# Mutating a nanobody against the ParE toxin

A proline at the start of a helix offers a small, rigid, nonpolar knob for a binder to close around. One sits in the site studied here on ParE, the toxin of the type II toxin-antitoxin system parDE from Pseudomonadota. The binder is a nanobody of 112 residues. All structures and changes in binding come from computation, not experiment.

Target sequence: MSRKPAVLRQRAEQEIDEALAHWLDQGGPALAGRFIDALQQALEHLSAHPGSASPRWGHELGLPGLRAWPLTRFPYLIFFVERPGHLDVWRVLHQRRDLPQGLLDDEPNLPDTD

Starting nanobody: EVQLVESGGGLVQAGGSLRLSCVASGILDDDNLLAWYRQPPGNERDWVATIYERRTHYADSVKGRFTVSRDNAKNTLYLQMNSLEPEDTATYYCWDSRNKIWGQGTLVTVSS

Modelled complex:
Amino acid sequence: MSRKPAVLRQRAEQEIDEALAHWLDQGGPALAGRFIDALQQALEHLSAHPGSASPRWGHELGLPGLRAWPLTRFPYLIFFVERPGHLDVWRVLHQRRDLPQGLLDDEPNLPDTD
Amino acid sequence: EVQLVESGGGLVQAGGSLRLSCVASGILDDDNLLAWYRQPPGNERDWVATIYERRTHYADSVKGRFTVSRDNAKNTLYLQMNSLEPEDTATYYCWDSRNKIWGQGTLVTVSS
């Protein structure tokens, strides 16, 4: 079984920063720590089983290869594309946001598989 | 068995600076969320600062005055405290979210 490391784009890293700040505000380091655990568990799972993630958003938005995976017990989805050597993580978005519009804001010119 | 030991506390005049250290007996790495808390005399333990990877966050009462950092090679978490005020008087604790453990605390007293 081949594992592919997750590589987060700058916007996904910024979204993790924002989520972490939010959970620190809501419940301090203990709650923020649980968010980090959920994120790490999701990324570890995707690293081993990227095909288990839903292709729904890729199909609906015409973005071939885009998949989404939910965090356990936190209302976030990880959006990524599997590349030959890594998982290309585009976004980490709160489920109650307007996901279709949020996904398209920065990504109109991103390369597909070359 | 993982233990955390704080040091660097003491008596300092208002406006002064202190640097606290928290040494772990186990390995610290970037994927642990680490925090500083403080407990003023007669009060509850309050969050002060956190660090996860290169990300840092602070309670509003210490922003701009305190800086959290770590040295993974030395298994040590730091808190640089500047512009200290009497209200910063407390026992300071480090906390490890992965292992759910506290240090024993180090007392900081800020005199006016």

Numbering runs sequentially along each chain, without an antibody scheme. The proline is the target's Pro29, surrounded at the start by the binder's Ala35, Tyr37, Trp47, Thr50 and Trp95. The binder's CDR2 loop reaches the helix running through the target's Glu13 to Leu24, while CDR1 lies against the helix carrying Ala32 and Gln40.

Each step mutates the parent sequence, meaning the best design so far, and is judged against it.

## Step 1: Trp95Met

Carrying Trp95Met, the nanobody is predicted to be a weaker binder than the parent sequence. The CDR3 tryptophan rests against the target's Pro29 and Ala30, which methionine only grazes, and the binder's Thr50 also loses Pro29. A broad, flat ring probably covers the proline better than a thin, flexible chain.

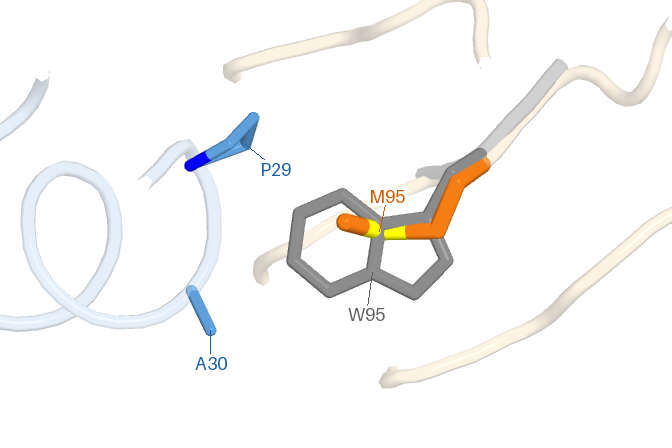
Trp95Met beside the target's Pro29 and Ala30, with the old side chain gray, the new one orange and target residues blue. The close-ups each come from a single predicted structure, whose polar contacts are dashed; the text goes by what most predictions agree on, which may be fewer bonds.

## Step 2: Leu33Gln + Arg55Leu

The binder bearing Leu33Gln + Arg55Leu is predicted to stick far worse than the parent sequence, and cannot be placed reliably on the target. Leu33 in CDR1 normally touches the target's Ala32. Arg55 in CDR2 forms a salt bridge with the target's Asp17, hydrogen bonds to the Glu13 backbone and lies along Ile16 and Leu20. Making a nonpolar contact polar could hurt, as could stripping the polar groups from position 55.

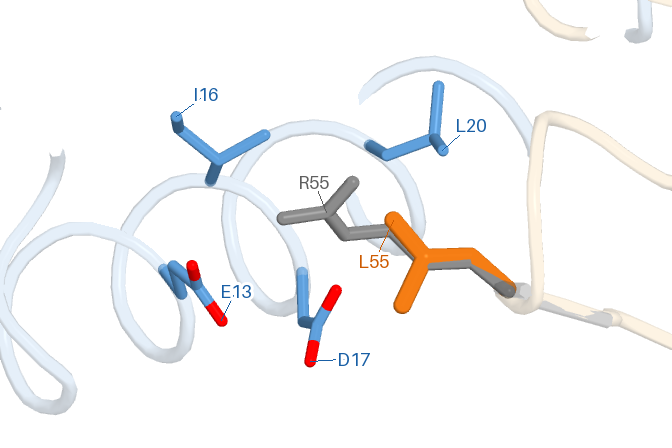
Arg55Leu laid onto the earlier pose, near the target's Glu13, Ile16, Asp17 and Leu20.

## Step 3: Tyr52Leu + His57Asn

Under Tyr52Leu + His57Asn, the modelled interaction is strongly disfavoured, with no trustworthy binding arrangement. Both mutations remove CDR2 rings. Tyr52 leans on the target's Ile36 and hydrogen bonds to Gln40, while His57 covers its Leu20, Ala21 and Leu24. Leucine cannot make that bond and asparagine offers less surface, but their shares of the loss are unknown.

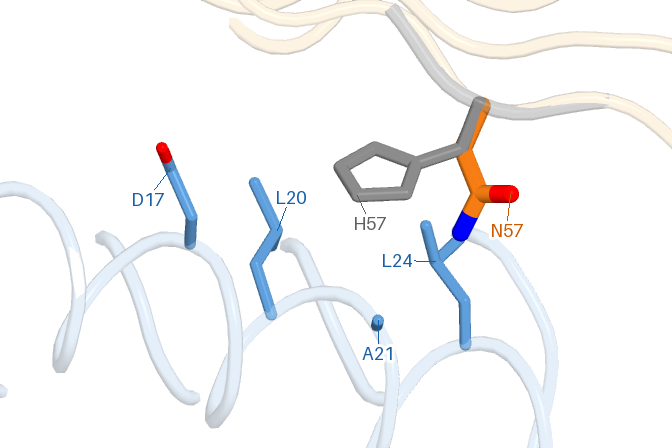
His57Asn overlaid on the earlier pose, with the target's Asp17, Leu20, Ala21 and Leu24.

## Step 4: Leu33Ser + Thr50Ser

The predicted outcome of Leu33Ser + Thr50Ser is a large loss of binding, and the complex becomes uncertain. In the parent sequence, Leu33 meets the target's Ala32, and Thr50 in CDR2 meets its Leu24 and Pro29. Serine removes carbon at both positions, plausibly leaving this nonpolar patch underfilled.

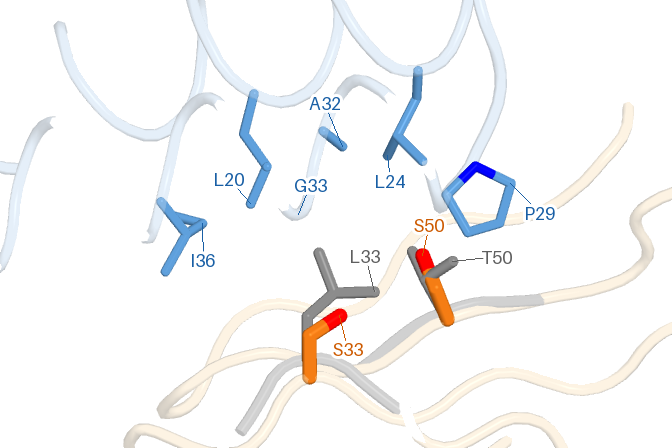
Leu33Ser + Thr50Ser laid onto the earlier pose, among target residues including Leu24, Pro29 and Ala32.

## Step 5: Tyr52Asn

Following Tyr52Asn, the complex is computed to be much less stable, and no dependable pose emerges. A single mutation isolates the tyrosine's importance. Asparagine can form hydrogen bonds, but it is probably too short to reach the target's Gln40 and has no ring to set against Ile36.

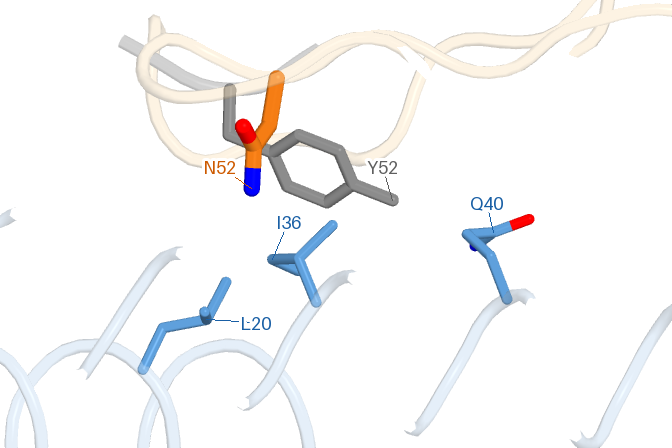
Tyr52Asn with the target's Leu20, Ile36 and Gln40.

## Step 6: Arg55Ser

With Arg55Ser, the binder is expected to bind less tightly. Serine hydrogen bonds to the target's Asp17 but gives up the salt bridge, the bond to Glu13 and the contact with Ile16 and Leu20. The binder's Thr50 also slips off Pro29. So small a side chain apparently cannot serve both the acidic and the nonpolar parts of this helix.

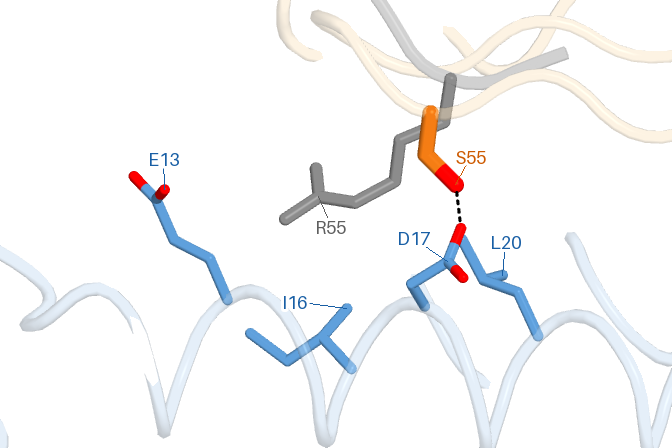
Arg55Ser facing the target's Glu13, Ile16, Asp17 and Leu20.

## Step 7: Asp31Asn + Asn32Leu

Carrying Asp31Asn + Asn32Leu, the nanobody is predicted to be a stronger binder than the parent sequence. In CDR1, Asp31's backbone hydrogen bond to the target's Gln40 gives way to close contact between Asn31 and that glutamine. Position 32 makes no lasting contact before or after. The binder's Leu33 gains the target's Gly33, while Thr50 loses Leu24.

The loop may settle better, or shedding a negative charge may help near the target's acidic residues, but the contacts do not single out a cause. Both mutations join the parent sequence.

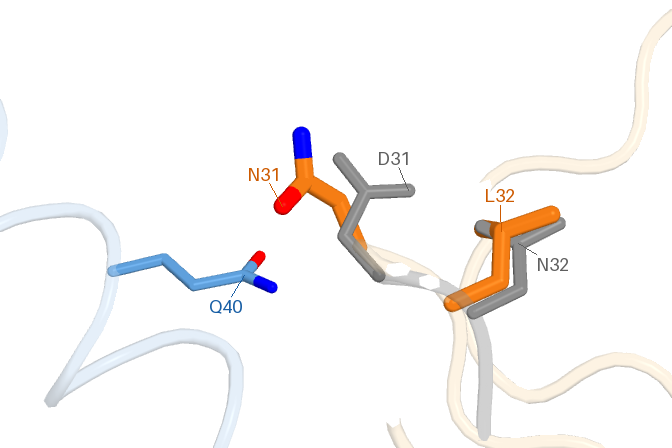
Asp31Asn + Asn32Leu near the target's Gln40.

## Step 8: Ala35Ile + Thr50Val

The binder bearing Ala35Ile + Thr50Val sticks far worse in the prediction. Ile35 in CDR1 keeps alanine's contact with the target's Pro29, but position 50 shifts from Pro29 to Leu24. Elsewhere, the binder's Leu33 gains Leu20 and His57 gains Asp17, while Trp95 loses Ala30. Extra bulk may crowd the proline, or the threonine hydroxyl may be missed. New contacts need not mean a better fit.

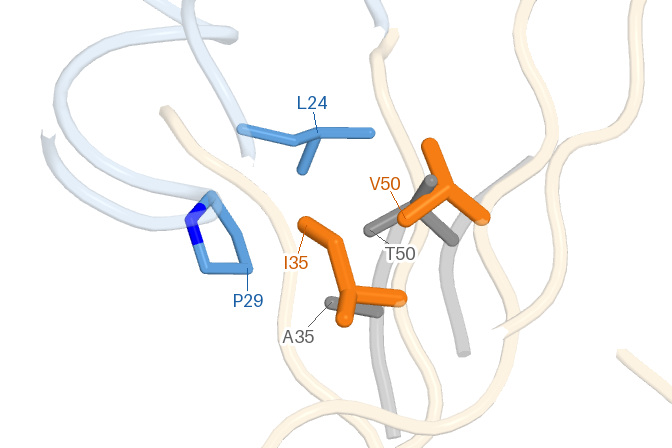
Ala35Ile + Thr50Val beside the target's Leu24 and Pro29.

## Step 9: Tyr52Asn + Arg98Thr

Under Tyr52Asn + Arg98Thr, the interaction is predicted to be heavily disfavoured, leaving the binder's position unresolved. Arg98 in CDR3 only brushes the target's Asp37. Losing Tyr52's hold on Ile36 and Gln40 has a similar effect alone in step 5, so this says little about the arginine.

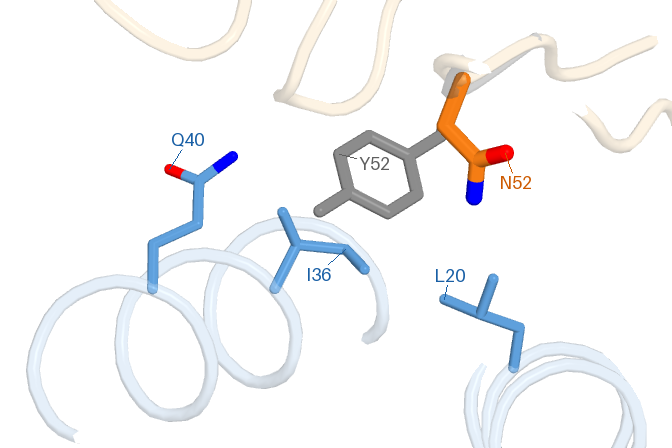
Tyr52Asn overlaid on the earlier pose, with the target's Leu20, Ile36 and Gln40.

## Step 10: Arg55Trp

The computed outcome of Arg55Trp is a large loss of binding, without a credible model of the complex. In the current parent sequence, Arg55 forms salt bridges with the target's Glu13 and Asp17 and touches Ile16. Tryptophan is probably too bulky, and too poor a polar partner, to sit between these acids.

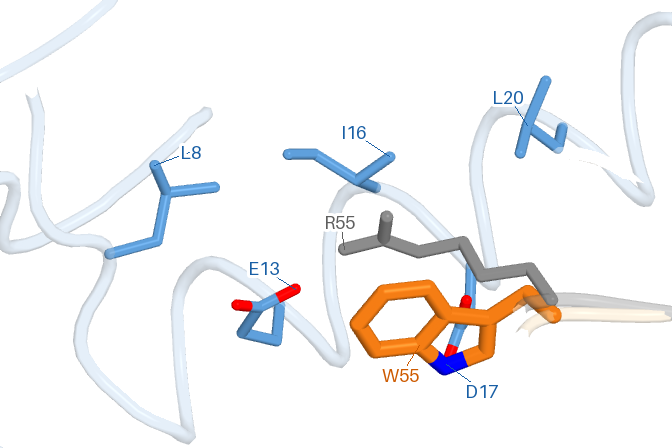
Arg55Trp laid onto the earlier pose, near the target's Leu8, Glu13, Ile16, Asp17 and Leu20.

## Step 11: Asn31Thr + Leu33Met

Following Asn31Thr + Leu33Met, the modelled complex is less stable. Thr31 trades asparagine's close contact with the target's Gln40 for a backbone hydrogen bond. Met33 touches the target's Pro29, Ala32 and Gly33, just as leucine does. These similar contacts leave the loss largely unexplained, though methionine's flexibility may carry a cost.

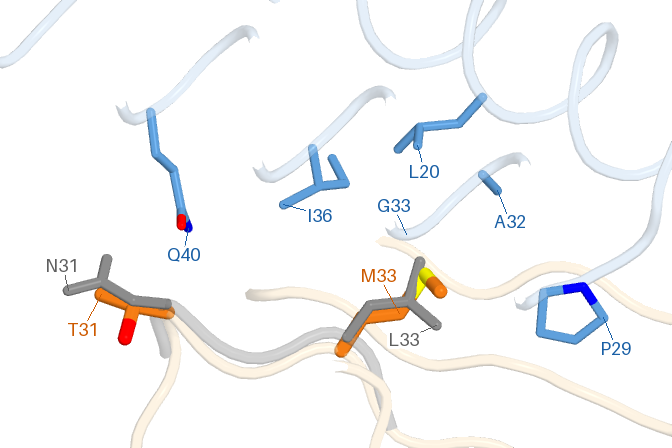
Asn31Thr + Leu33Met with target residues including Pro29, Ala32, Gly33 and Gln40.

## Step 12: Leu33Phe + Glu53Gln

With Leu33Phe + Glu53Gln, the binder is expected to bind more tightly. Phe33 keeps leucine's contacts with the target's Pro29, Ala32 and Gly33 and extends to Ile36. Alanine and glycine leave room on a helix surface that suits a flat ring. In CDR2, Glu53 sits near the target's Glu13, also negative, whereas neutral Gln53 has no persistent partner. Fuller packing, relief of repulsion or both could explain the gain. Both mutations are carried forward.

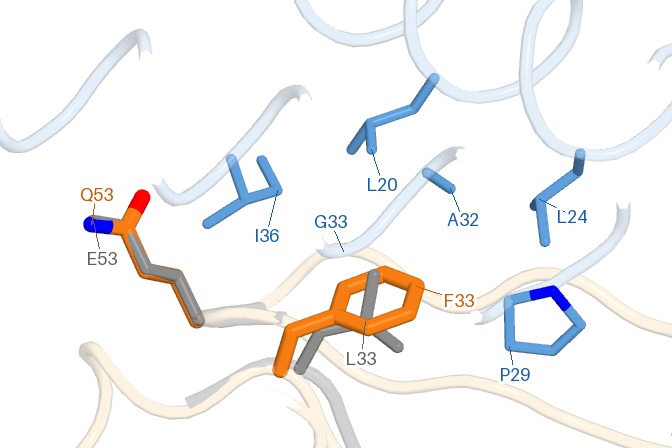
Leu33Phe + Glu53Gln, with target residues including Pro29, Ala32, Gly33 and Ile36.

## Step 13: Arg54Lys

Carrying Arg54Lys, the nanobody is predicted to bind about as well as the parent sequence, which stays unchanged. Arg54 in CDR2 forms a salt bridge with the target's Glu13, and lysine keeps the charge but not the pairing. That bridge seems to contribute little, perhaps because water competes for it.

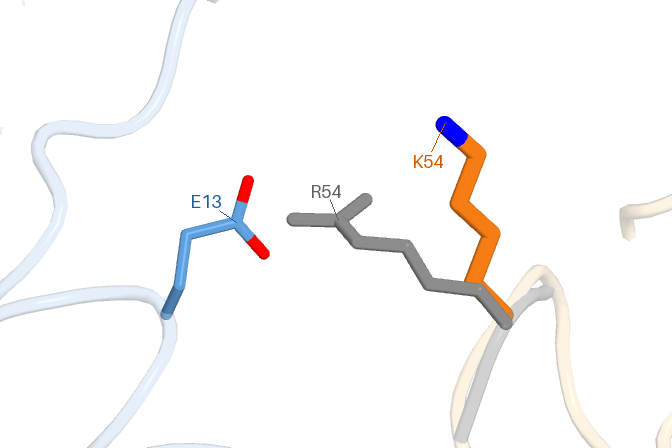
Arg54Lys near the target's Glu13.

## Step 14: Tyr52Arg + Arg98Thr

The binder bearing Tyr52Arg + Arg98Thr is predicted to stick far worse, and finds no convincing position. Arginine has length and hydrogen bond donors, but its charged tip is probably a poor substitute for a ring against the target's Ile36. The binder also loses Arg98's glancing contact with Asp37 and Gln40, although the earlier results make position 52 the likelier cause.

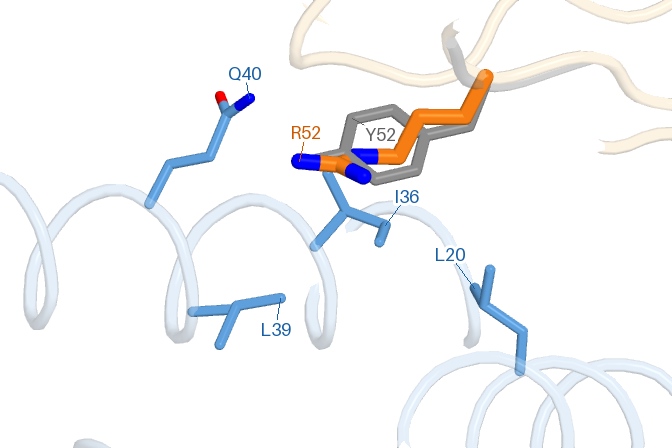
Tyr52Arg overlaid on the earlier pose, with the target's Leu20, Ile36, Leu39 and Gln40.

## Step 15: Lys100Arg

Under Lys100Arg, the computed interaction is essentially unaffected, and the mutation is not kept. Lys100 in CDR3 has no stable partner. Arginine forms a salt bridge with the target's Asp37 but also approaches its positive Arg34, so attraction and repulsion may cancel.

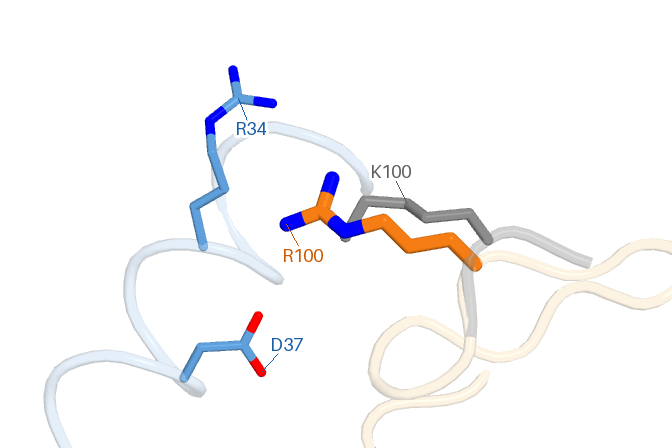
Lys100Arg beside the target's Arg34 and Asp37.

## Step 16: Ala35Gly + His57Phe

The predicted outcome of Ala35Gly + His57Phe is a loss of binding, with the nanobody adopting a different pose. Without alanine's methyl group, position 35 loses the target's Pro29. Phe57 lies against Ile16, Asp17 and Leu20, whereas histidine covers Leu20, Ala21 and Leu24. Either a gap beside the proline or the larger, nonpolar ring could drive the shift.

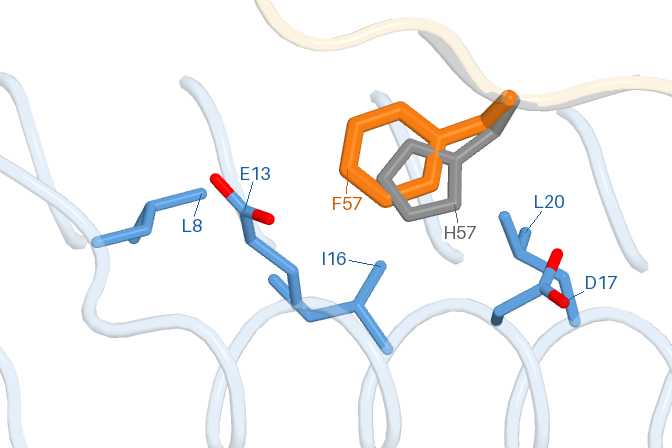
His57Phe, with the old binder laid onto the new pose, near the target's Leu8, Glu13, Ile16, Asp17 and Leu20.

## Step 17: Phe33Tyr + Ser97Gly

Following Phe33Tyr + Ser97Gly, the complex is predicted to be much less stable, and its geometry is in doubt. Tyrosine brings a hydroxyl to the nonpolar patch that Phe33 covers, from the target's Pro29 to Ile36, where burying it could be costly. Ser97 only skims the target's Gly33 and Arg34, but glycine may loosen CDR3.

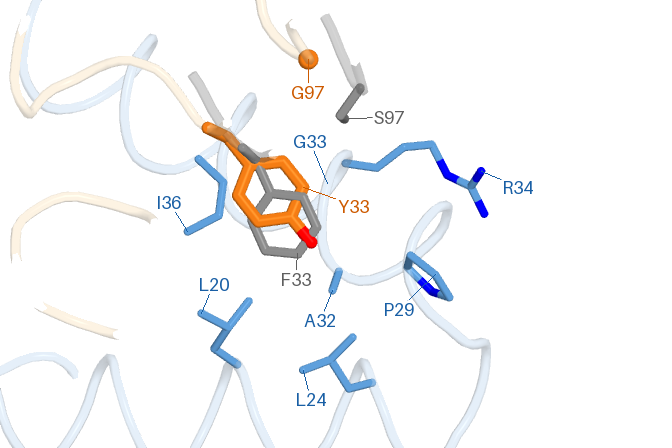
Phe33Tyr + Ser97Gly among target residues including Pro29, Ala32, Gly33, Arg34 and Ile36.

## Step 18: Arg55His

With Arg55His, the binder is expected to bind more tightly. Histidine replaces arginine's salt bridges to the target's Glu13 and Asp17 with hydrogen bonds, stays against Ile16 and reaches Leu20. The binder's Phe33 and Tyr52 also gain Leu20, and His57 bonds to the Asp17 backbone.

A compact polar ring seems to offer more surface than serine without tryptophan's bulk, satisfying the acids while letting its neighbours draw closer. The mutation is kept.

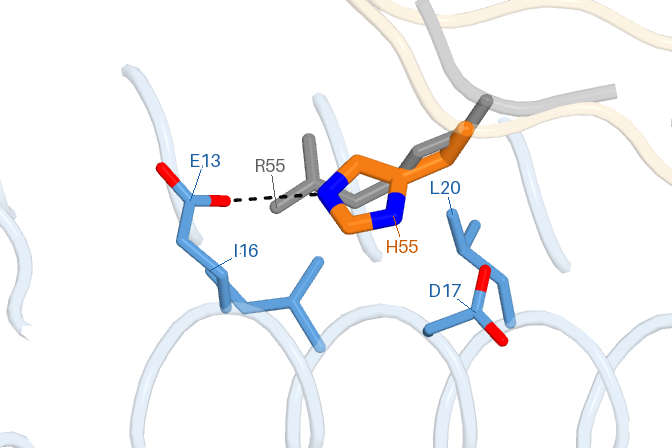
Arg55His facing the target's Glu13, Ile16, Asp17 and Leu20.

## The final design

The best design carries Asp31Asn + Asn32Leu + Leu33Phe + Glu53Gln + Arg55His. It is predicted to bind far better than the starting nanobody, and its interface is modelled with confidence.

Final nanobody: EVQLVESGGGLVQAGGSLRLSCVASGILDDNLFLAWYRQPPGNERDWVATIYQRHTHYADSVKGRFTVSRDNAKNTLYLQMNSLEPEDTATYYCWDSRNKIWGQGTLVTVSS

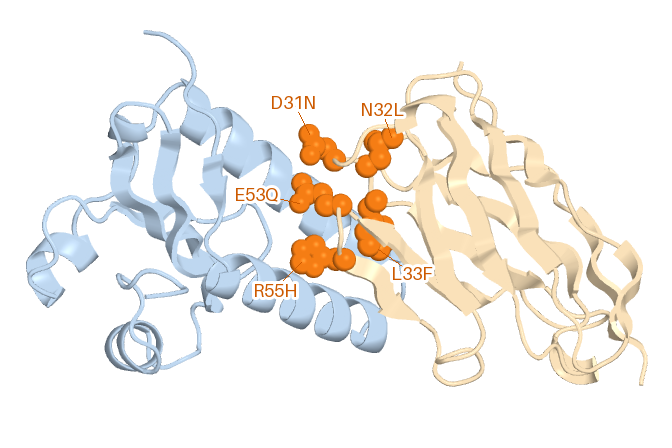
The final complex, with the target pale blue, the binder pale orange and side chains that differ from the start shown as orange spheres.

## What ParE wants from a binder

Around the target's Pro29, the predictions favor a close-fitting enclosure, with broad Trp95 and small Ala35 and Thr50 on the binder. Tyr37 and Trp47 complete it but are untested. Variants that enlarge or shrink position 35 both fare worse, though each includes a second mutation.

Across the target's Leu20, Ala32, Gly33 and Ile36, the predictions favor aromatic rings. The binder's Phe33 supplies a nonpolar face, and every paired variant with a polar residue there fares far worse. Tyr52, which also bonds to Gln40, tolerates none of the replacements tried. Asn31 adds another hydrogen bond to Gln40 in the final model.

Along the target's helix from Glu13 to Leu24, the predictions favor histidines at binder positions 55 and 57, which both hydrogen bond and cover nonpolar surface. They argue against a tiny or very bulky residue at 55, and possibly against an acid at 53. Salt bridges alone are a poor guide: losing one at 54 or adding one at 100 barely changes predicted binding.